User: The target is a bleomycin resistance protein from Bacteroidota: MKCNKTIPILRIFDYDKAIEFYVNWLGFKIDWEYPLEKNSPVYIQVSLNGLELHLSEHHGDSAPGAHVYVDCVGLKEFHKEITAKNYKYNSPGLEETFHGTWAVTINDPFFNRITFNEERN

The starting antibody Fv, with heavy (HC) and light (LC) chains each numbered sequentially, is: VH: QVQLVQSGAEVKKPGASVKVSCKASGYTSLNLVDHWVRQAPGQGLEWMGRISYLGGYTKYAPRLQDRVTMTRDTSTSTVYMELSSLRSEDTAVYYCARNRLGRRSEPGPMEYWGQGTTVTVSS VL: DVVMTQSPLSLPVTLGQPASISCKSSQSLVDDDGNIYLNWFQQRPGQSPRRLIYKASTRDSGVPDRFSGSGSGTDFTLKISRVEAEDVGVYYCMQHVEAPHTFGQGTRLEIK

Structure prediction before any mutation:
């Protein structure tokens, strides 16, 4: 067996709220979505600068309340960009962790969390 | 080039089941949806349902949902449609049709079609 | 279910002349972002259907430019600017705004 990448599947409950959070605020793009008609549960691939996520309205695909930890670079600039948009439901700080890294933790509307972490050296 | 090749013609008695396969040849992605559409002799097109390759999520036409099952085998690029409790009115050509996933109505359903499989239900 | 109504159901056309096929839906096929969930298909005699147009007006690869689609909301039109012998067949519109996806009754195009 040879693995190529890991793609987290996050539980969502509302397509429009997911788009508002991931796409309109955080800047993810939609790579594809299923189904293409409007009246069925949605399954979406979104991506941001190499990070790929699946977002699923199907109750069997994932549990709510997942936490995804993402190592990255350029976190300070990303934090500045999302802060400048003045998203009214979330204003995360850029924090120094007890491990000596920079981190931004963001809670989506579905109790999922994404922590972006950058090593200082 | 994607080509969809379906299994051969079937003759069945009322009350039996039929299982039709649809296999892709050439390059394909796993971000696909397969639809099944049937056409009774001299009639128009009737959508039967769809199945996603990723996740195996199905949606069936309500008129058929108690009798139709769709499955897929991603390792062989093959989808199956099974129709049970056959009746004479199920005599039709059964088509598979495939589309890639994209955004909203782009590229939309049924980009590519199989050659059709004739199913005849007679006593 | 969304009902799709085509007219005419039979369309005899002189070779080289234009043809026009109407498709009407029982509800809007356009979403809030302007996406249009209407496709056109051609079925030549003895053949499988072939998609001609998606999103009401975008031609598939390999479809001649004499085919054009237009419309929005509930009213859609397929036009052939100059009918050729190879255009004989049945034309279907289909909506995919909701499941079940539904087709019009078909329009049989013939050379008179």
């Amino acid at each position: 067996m040879k693995c190529n990448k890991t793609i987290p599947i996050l539980r969502i409950f509302d397509y429009d709220k997911a788009i508002e959070f991931y796409v309109n605020w955080l800047g993810f793009k939609i790579d594809w979505e299923y189904p293409l008609e409007k009246n069925s549960p949605v399954y979406i691939q979104v991506s941001l600068n190499g990070l790929e996520l699946h977002l699923s309205e199907h109750h069997g695909d994932s549990a709510p309340g997942a936490h995804v930890y993402v190592d990255c670079v350029g976190l300070k600039e990303f934090h500045k960009e999302i802060t400048a948009k003045n998203y009214k439901y979330n204003s995360p700080g850029l924090e120094e962790t007890f491990h000596g890294t920079w981190a931004v933790t963001i809670n989506d509307p579905f109790f999922n969390r994404i922590t972006f972490n950058e090593e200082r050296n | 080039q994607v080509q969809l090749v379906q299994s051969g013609a079937e003759v069945k008695k009322p009350g039996a089941s039929v299982k039709v396969s649809c296999k892709a040849s050439g390059y394909t992605s796993l971000n696909l949806v397969d639809h099944w559409v049937r056409q009774a002799p001299g009639q128009g097109l009737e959508w039967m349902g769809r199945i996603s390759y990723l996740g195996g999520y199905t949606k069936y036409a309500p008129r058929l949902q108690d009798r139709v099952t769709m499955t897929r085998d991603t390792s062989t690029s093959t989808v199956y449609m099974e129709l049970s409790s056959l009746r004479s009115e199920d005599t039709a050509v059964y088509y598979c049709a495939r589309n890639r996933l994209g955004r909203r109505s782009e590229p939309g359903p049924m980009e590519y079609w199989g050659q059709g499989t004739t199913v005849t239900v007679s006593s | 279910d969304v009902v799709m109504t085509q007219s005419p159901l039979s369309l005899p056309v002189t070779l080289g002349q234009p043809a026009s096929i109407s498709c009407k839906s029982s509800q809007s096929l356009v979403d809030d972002d302007g996406n249009i969930y209407l496709n056109w298909f051609q079925q030549r005699p003895g053949q499988s259907p072939r998609r001609l147009i998606y999103k009401a007006s975008t031609r598939d690869s390999g479809v001649p430019d004499r085919f054009s689609g237009s419309g929005s909301g509930t009213d859609f039109t397929l036009k052939i600017s100059r009918v050729e012998a190879e255009d004989v067949g049945v034309y279907y519109c289909m909506q995919h705004v909701e499941a079940p996806h539904t087709f019009g009754q078909g329009t049989r195009l013939e050379i008179k």

Model: The structures and binding effects here are all model predictions, so experiments might show something different.

User: Does the HC V33W variant show enhanced affinity over the starting design?

Model: No, predicted affinity is diminished. In CDR-H1, HC V33 rests against target Y34. Tryptophan meets target L36 instead, and the pose shifts. New contacts form, but HC R50 loses its hold on target Y34, and HC N31 leaves target W32. The indole is probably too bulky here. The starting design remains the parent, the best design so far, on which the next step builds.

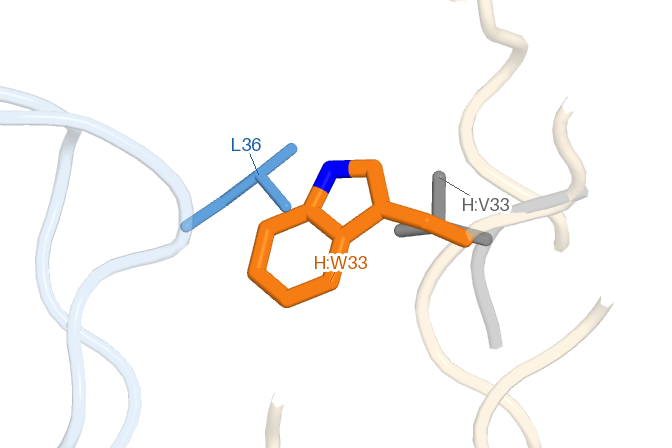
HC V33W near target L36, with the old binder laid onto the new pose, the old side chain gray, the new one orange and the target blue. Each close-up shows one of several predicted models, with close polar atoms joined by dashes; the text goes by what most predictions agree on, which may be fewer bonds.

User: Is this a worse binder after HC S52R?

Model: Yes, it is predicted to bind worse. HC S52, in CDR-H2, lies against target Y34. Arginine keeps that contact, reaches target Y43 and forms a salt bridge with target D61. However, the pose moves, and HC Y57 comes away from target Y34 and Y43. The new charge pair apparently cannot repay that loss, and the change is dropped.

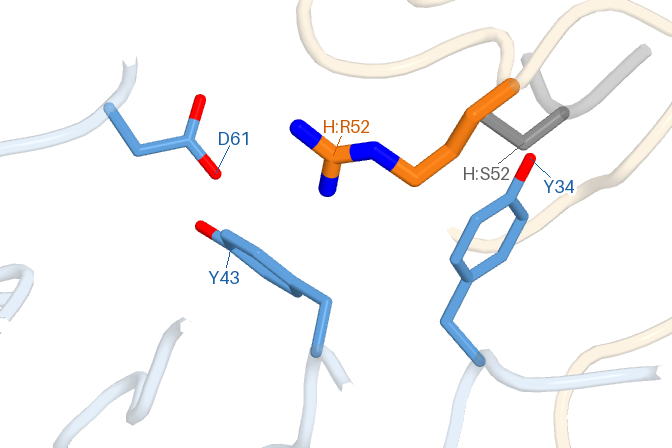
HC S52R with target Y34, Y43 and D61.

User: Should I expect HC L54W to leave binding intact, or alter it?

Model: Expect it to stay intact. This CDR-H2 leucine touches target W32, whereas tryptophan leans on target Y43, and HC L101 picks up target L36. Trading one hydrophobic contact for another seems to come out even, so the parent stays.

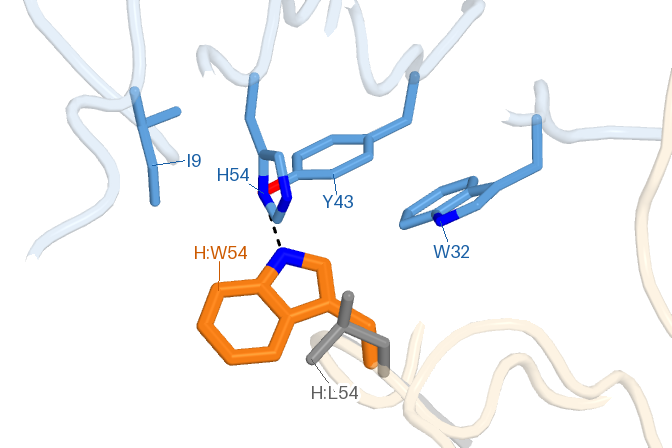
HC L54W among target I9, W32, Y43 and H54.

User: Do HC S52Y and HC Y57K together bring about stronger binding than the parent's?

Model: No, predicted binding weakens. HC Y52 keeps the contact with target Y34 and adds a hydrogen bond to the backbone of target L36. But HC Y57, also in CDR-H2, spans target Y34, Y43, H58 and D61, while lysine offers only a salt bridge to D61. HC V33 and HC R50 also lose target Y34. Losing the broad ring at HC 57 may be the cost, though this step cannot separate the changes. Neither is kept.

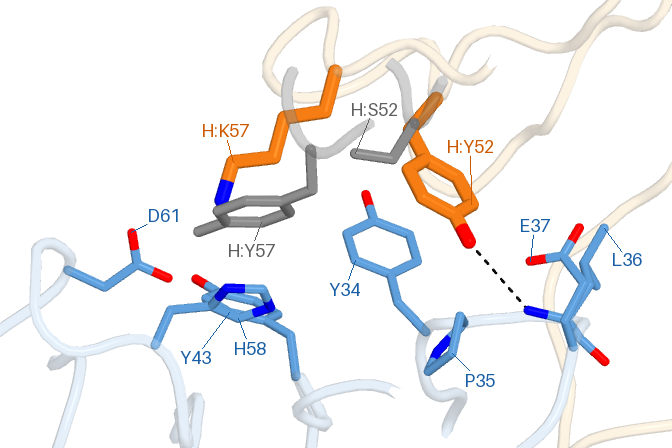
HC S52Y and HC Y57K near target Y34, L36, Y43, H58 and D61.

User: Does the HC R50F variant show enhanced affinity over the parent?

Model: No, computed affinity is greatly diminished. HC R50, in CDR-H2, lies against target Y34, hydrogen-bonds to it and forms a salt bridge with target E37. Phenylalanine can supply neither polar interaction, which plausibly explains the drop. The variant's pose is too uncertain for its contacts to be described, and arginine stays.

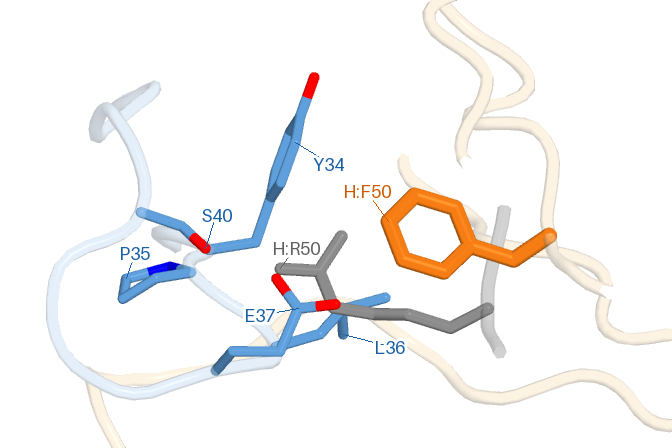
HC R50F with target Y34, P35, L36, E37 and S40.

User: Is this a worse binder than the parent after HC S52F and HC G55M?

Model: No, it is predicted to bind far better. Where serine meets only target Y34, HC F52 contacts target W32, Y34 and Y43. Nearby in CDR-H2, methionine reaches target Y43, replacing a glycine with no consistent partner. HC L101 gains target E33 and L36, and LC Y37 gains target E37, although hydrogen bonds from HC Y57 to target Y34 and from LC H101 to target E37 disappear. Fuller nonpolar coverage of the target's aromatic patch is the likely benefit. The credit belongs to the pair, and both go into the new parent.

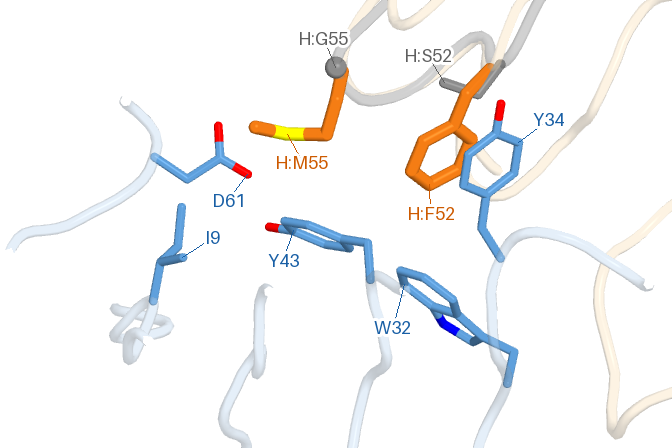
HC S52F and HC G55M with target I9, W32, Y34, Y43 and D61.

User: Should I expect HC Y53L with LC H96Y to leave binding intact, or alter it?

Model: They leave it intact in the prediction. Neither residue at HC 53, in CDR-H2, engages the target steadily. In CDR-L3, LC H96 touches target L36 and hydrogen-bonds to its backbone, while tyrosine only grazes target L36 and E37. LC Y37 also loses target E37. Those contacts appear dispensable, and the parent is unchanged.

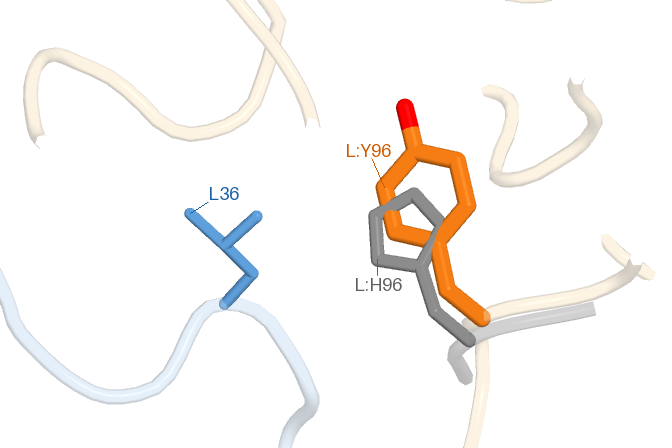
LC H96Y beside target L36.

User: Does LC H101F bring about stronger binding?

Model: No; modelled binding matches the parent's. This CDR-L3 histidine now only brushes target E37. Phenylalanine settles against it, and HC P109 gains target L36, but LC D31 loses target K38 and LC Y37 loses target E37 and K38. The gains and losses may cancel, and histidine stays.

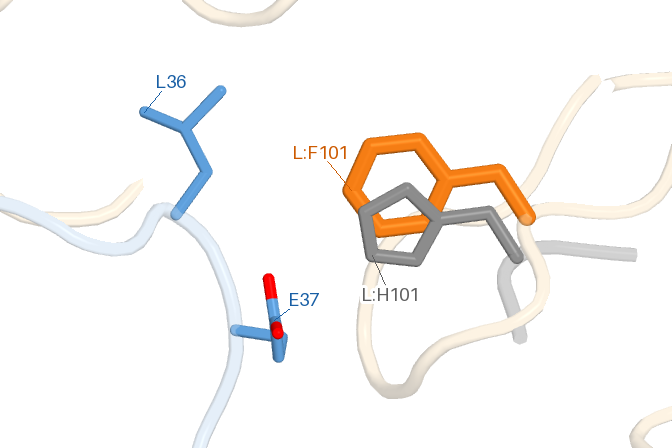
LC H101F with target L36 and E37.

User: Does the variant with HC P109A and LC V97I show enhanced affinity?

Model: No, predicted affinity is comparable. HC P109, in CDR-H3, skims target L36, and alanine finds no lasting contact. In CDR-L3, isoleucine lies against target K38 as valine does and keeps the backbone-to-backbone hydrogen bond, although LC Y37 slips off that lysine. Neither change is carried forward.

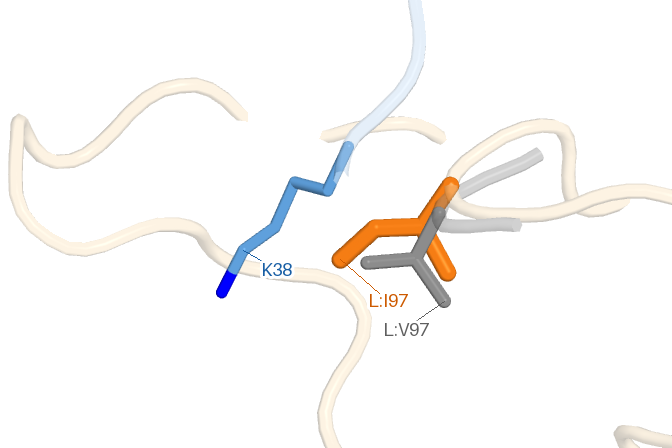
LC V97I beside target K38.

User: Is this a worse binder after HC N31W and HC M55W?

Model: Yes, it binds worse in the model. HC W31, in CDR-H1, keeps asparagine's contact with target W32 and adds target H54. HC W55 keeps methionine's contact with target Y43 and adds a hydrogen bond to it. Yet HC L54 loses target W32, and HC L101 loses target E33 and L36. One or both large rings may keep other residues from seating, so the parent stands.

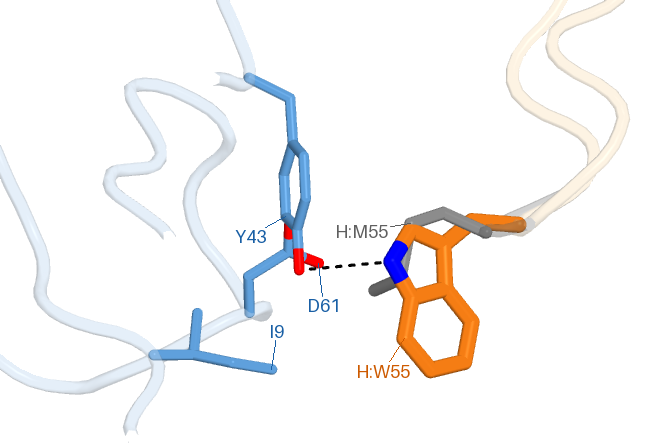
HC M55W with target I9, Y43 and D61.

User: Should I expect LC H96F to leave binding intact, or alter it?

Model: Expect it to remain intact. Phenylalanine still touches target L36 but cannot make histidine's hydrogen bond to its backbone. Target K38 also loses its contact with LC Y37 and its backbone bond with LC V97. This part of the interface seems forgiving, but the change is not adopted.

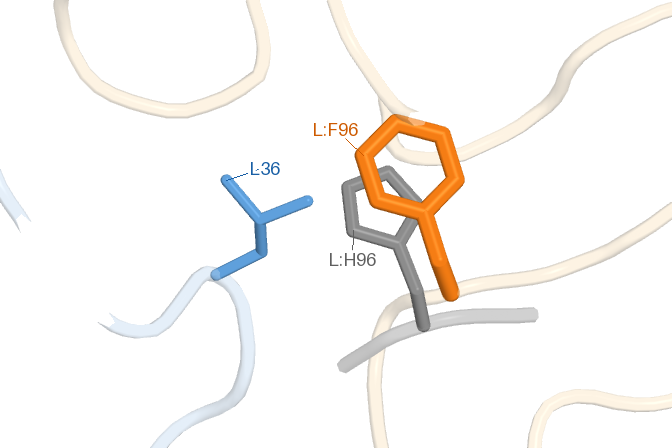
LC H96F next to target L36.

User: Does HC R103E bring about stronger binding than the parent's?

Model: No; predicted binding matches it. Arginine and glutamate at this CDR-H3 position both rest on target I30. Since reversing the charge makes little difference, the contact probably uses the nonpolar stem of the side chain. The parent keeps arginine.

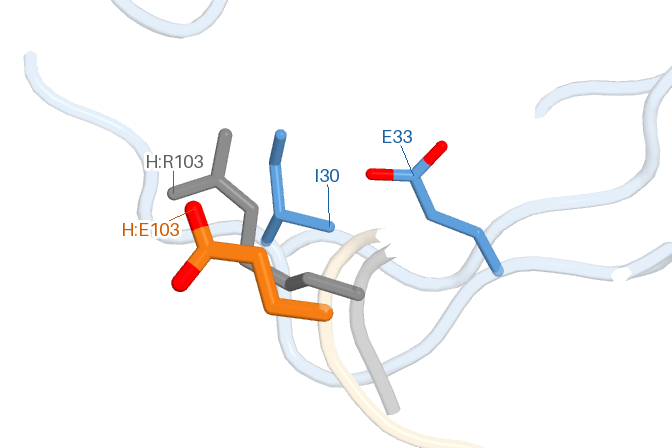
HC R103E with target I30 and E33.

User: Does the variant with HC R50W and HC F52I show enhanced affinity?

Model: No, predicted affinity is sharply diminished. HC W50 hydrogen-bonds to target E37 but lacks arginine's salt bridge and its grip on target Y34. HC I52 retains target Y34 while giving up W32 and Y43. LC H101 regains its bond to target E37, but HC V33 and HC L101 lose contacts. Either change could contribute, although both steps that put an aromatic in place of HC R50 fare badly. Both changes are discarded.

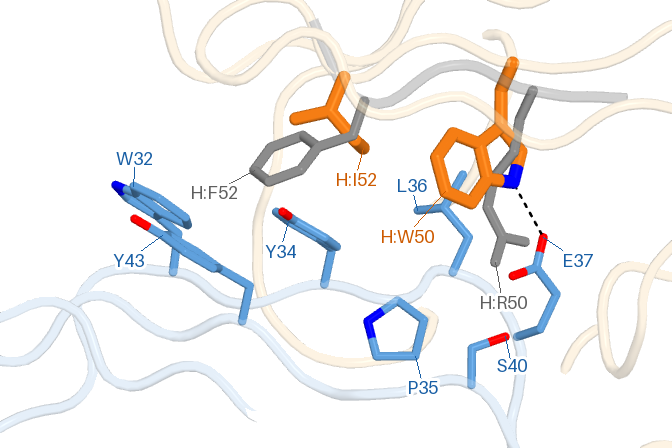
HC R50W and HC F52I near target W32, Y34, E37 and Y43.

User: Is this a worse binder than the parent after LC H96T?

Model: No, it is predicted to bind about the same. Threonine gives up histidine's packing and hydrogen bond at target L36, making only glancing contact with target L36 and E37. LC D31 and LC Y37 both let go of target K38. With tyrosine, phenylalanine and threonine all tolerated, LC 96 seems to need no particular chemistry. Histidine stays.

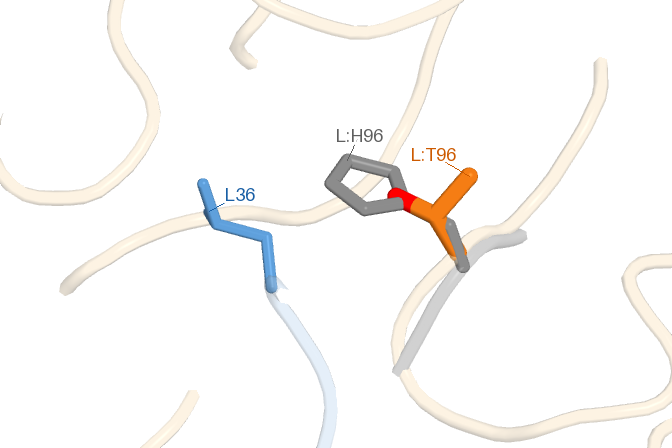
LC H96T beside target L36.

User: Should I expect HC P107S to leave binding intact, or alter it?

Model: Expect it to alter binding for the better. In CDR-H3, proline hardly reaches target L36, whereas serine sits against it. HC R104 meanwhile stops packing against target Y15. Serine shows no hydrogen bond to the target, so removing proline's backbone constraint may simply let the loop fit more closely. This variant becomes the parent.

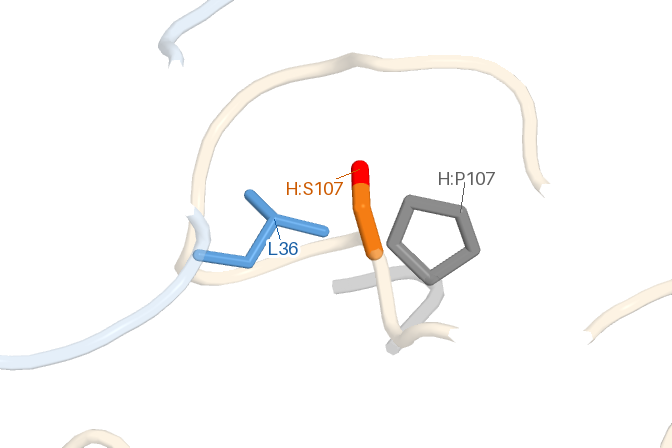
HC P107S with target L36.

User: Does LC V30Y bring about stronger binding?

Model: No; computed binding matches the new parent's. At this CDR-L1 position, valine and tyrosine both sit at the fringe of target K38. LC H101 gains contact with target E37, while HC R104 loses a hydrogen bond to that residue's backbone. The larger ring seems to find nothing to hold, and it is not kept.

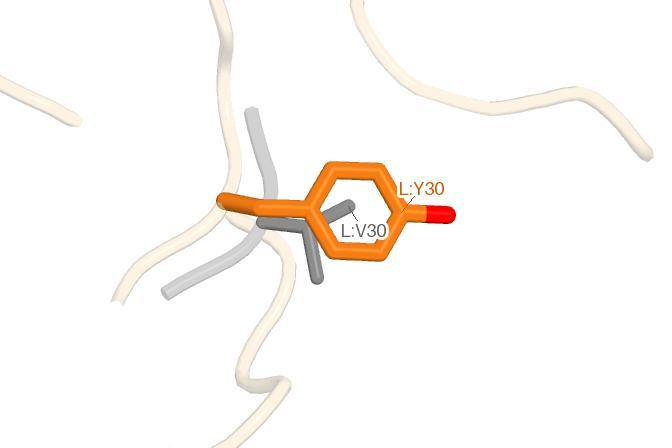
LC V30Y, with no target residue close enough to be drawn.

User: Does LC V97I alone show enhanced affinity over the parent?

Model: No, predicted affinity is comparable. Isoleucine again preserves valine's packing and backbone hydrogen bond with target K38. LC H101 gains a hydrogen bond and packing with target E37, but HC R104 comes near the like charge of target K38, perhaps offsetting that. Valine stays.

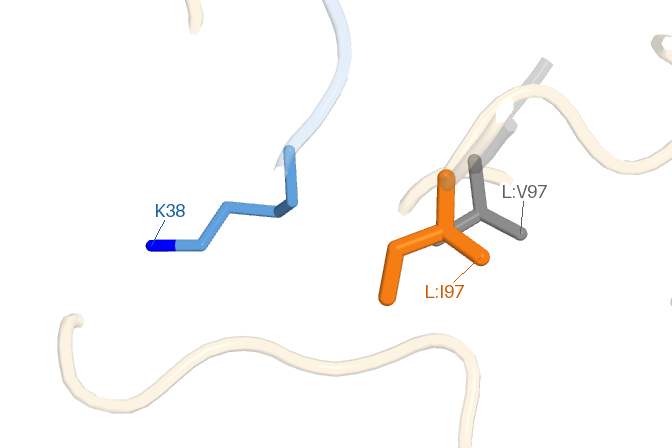
LC V97I next to target K38.

User: Which design is best overall, and what does this target want from a binder?

Model: The best carries HC S52F, HC G55M and HC P107S, and is predicted to bind far better than the start, with a confidently modelled interface: VH: QVQLVQSGAEVKKPGASVKVSCKASGYTSLNLVDHWVRQAPGQGLEWMGRIFYLMGYTKYAPRLQDRVTMTRDTSTSTVYMELSSLRSEDTAVYYCARNRLGRRSESGPMEYWGQGTTVTVSS VL: DVVMTQSPLSLPVTLGQPASISCKSSQSLVDDDGNIYLNWFQQRPGQSPRRLIYKASTRDSGVPDRFSGSGSGTDFTLKISRVEAEDVGVYYCMQHVEAPHTFGQGTRLEIK

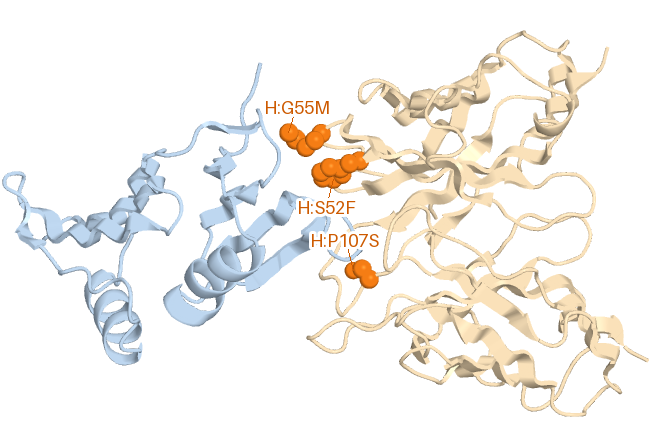
The whole final complex, with the target pale blue, the binder pale orange and the side chains that differ from the start as orange spheres.

The predictions favor close hydrophobic coverage of target W32, Y34 and Y43. Phenylalanine at HC 52 paired with methionine at HC 55 supplies it, supported by a compact valine at HC 33, leucine at HC 101 and tyrosine at HC 57, which also hydrogen-bonds to target D61. They favor arginine at HC 50, which engages both target Y34 and E37, and serine over proline at HC 107, against target L36.

HC G102 and HC R104 hold target E33 through backbone hydrogen bonds and a salt bridge, though no step tests them. The LC positions tried around target L36, E37 and K38 accept changes without predicted gain, as do HC 54 and HC 103.

The predictions argue against aromatics at HC 50, tryptophan at HC 33 and arginine at HC 52, and against pairing HC S52Y with Y57K or HC N31W with M55W. They suggest that a new salt bridge or a larger ring is a poor trade when it loosens the existing fit around the target's aromatic patch.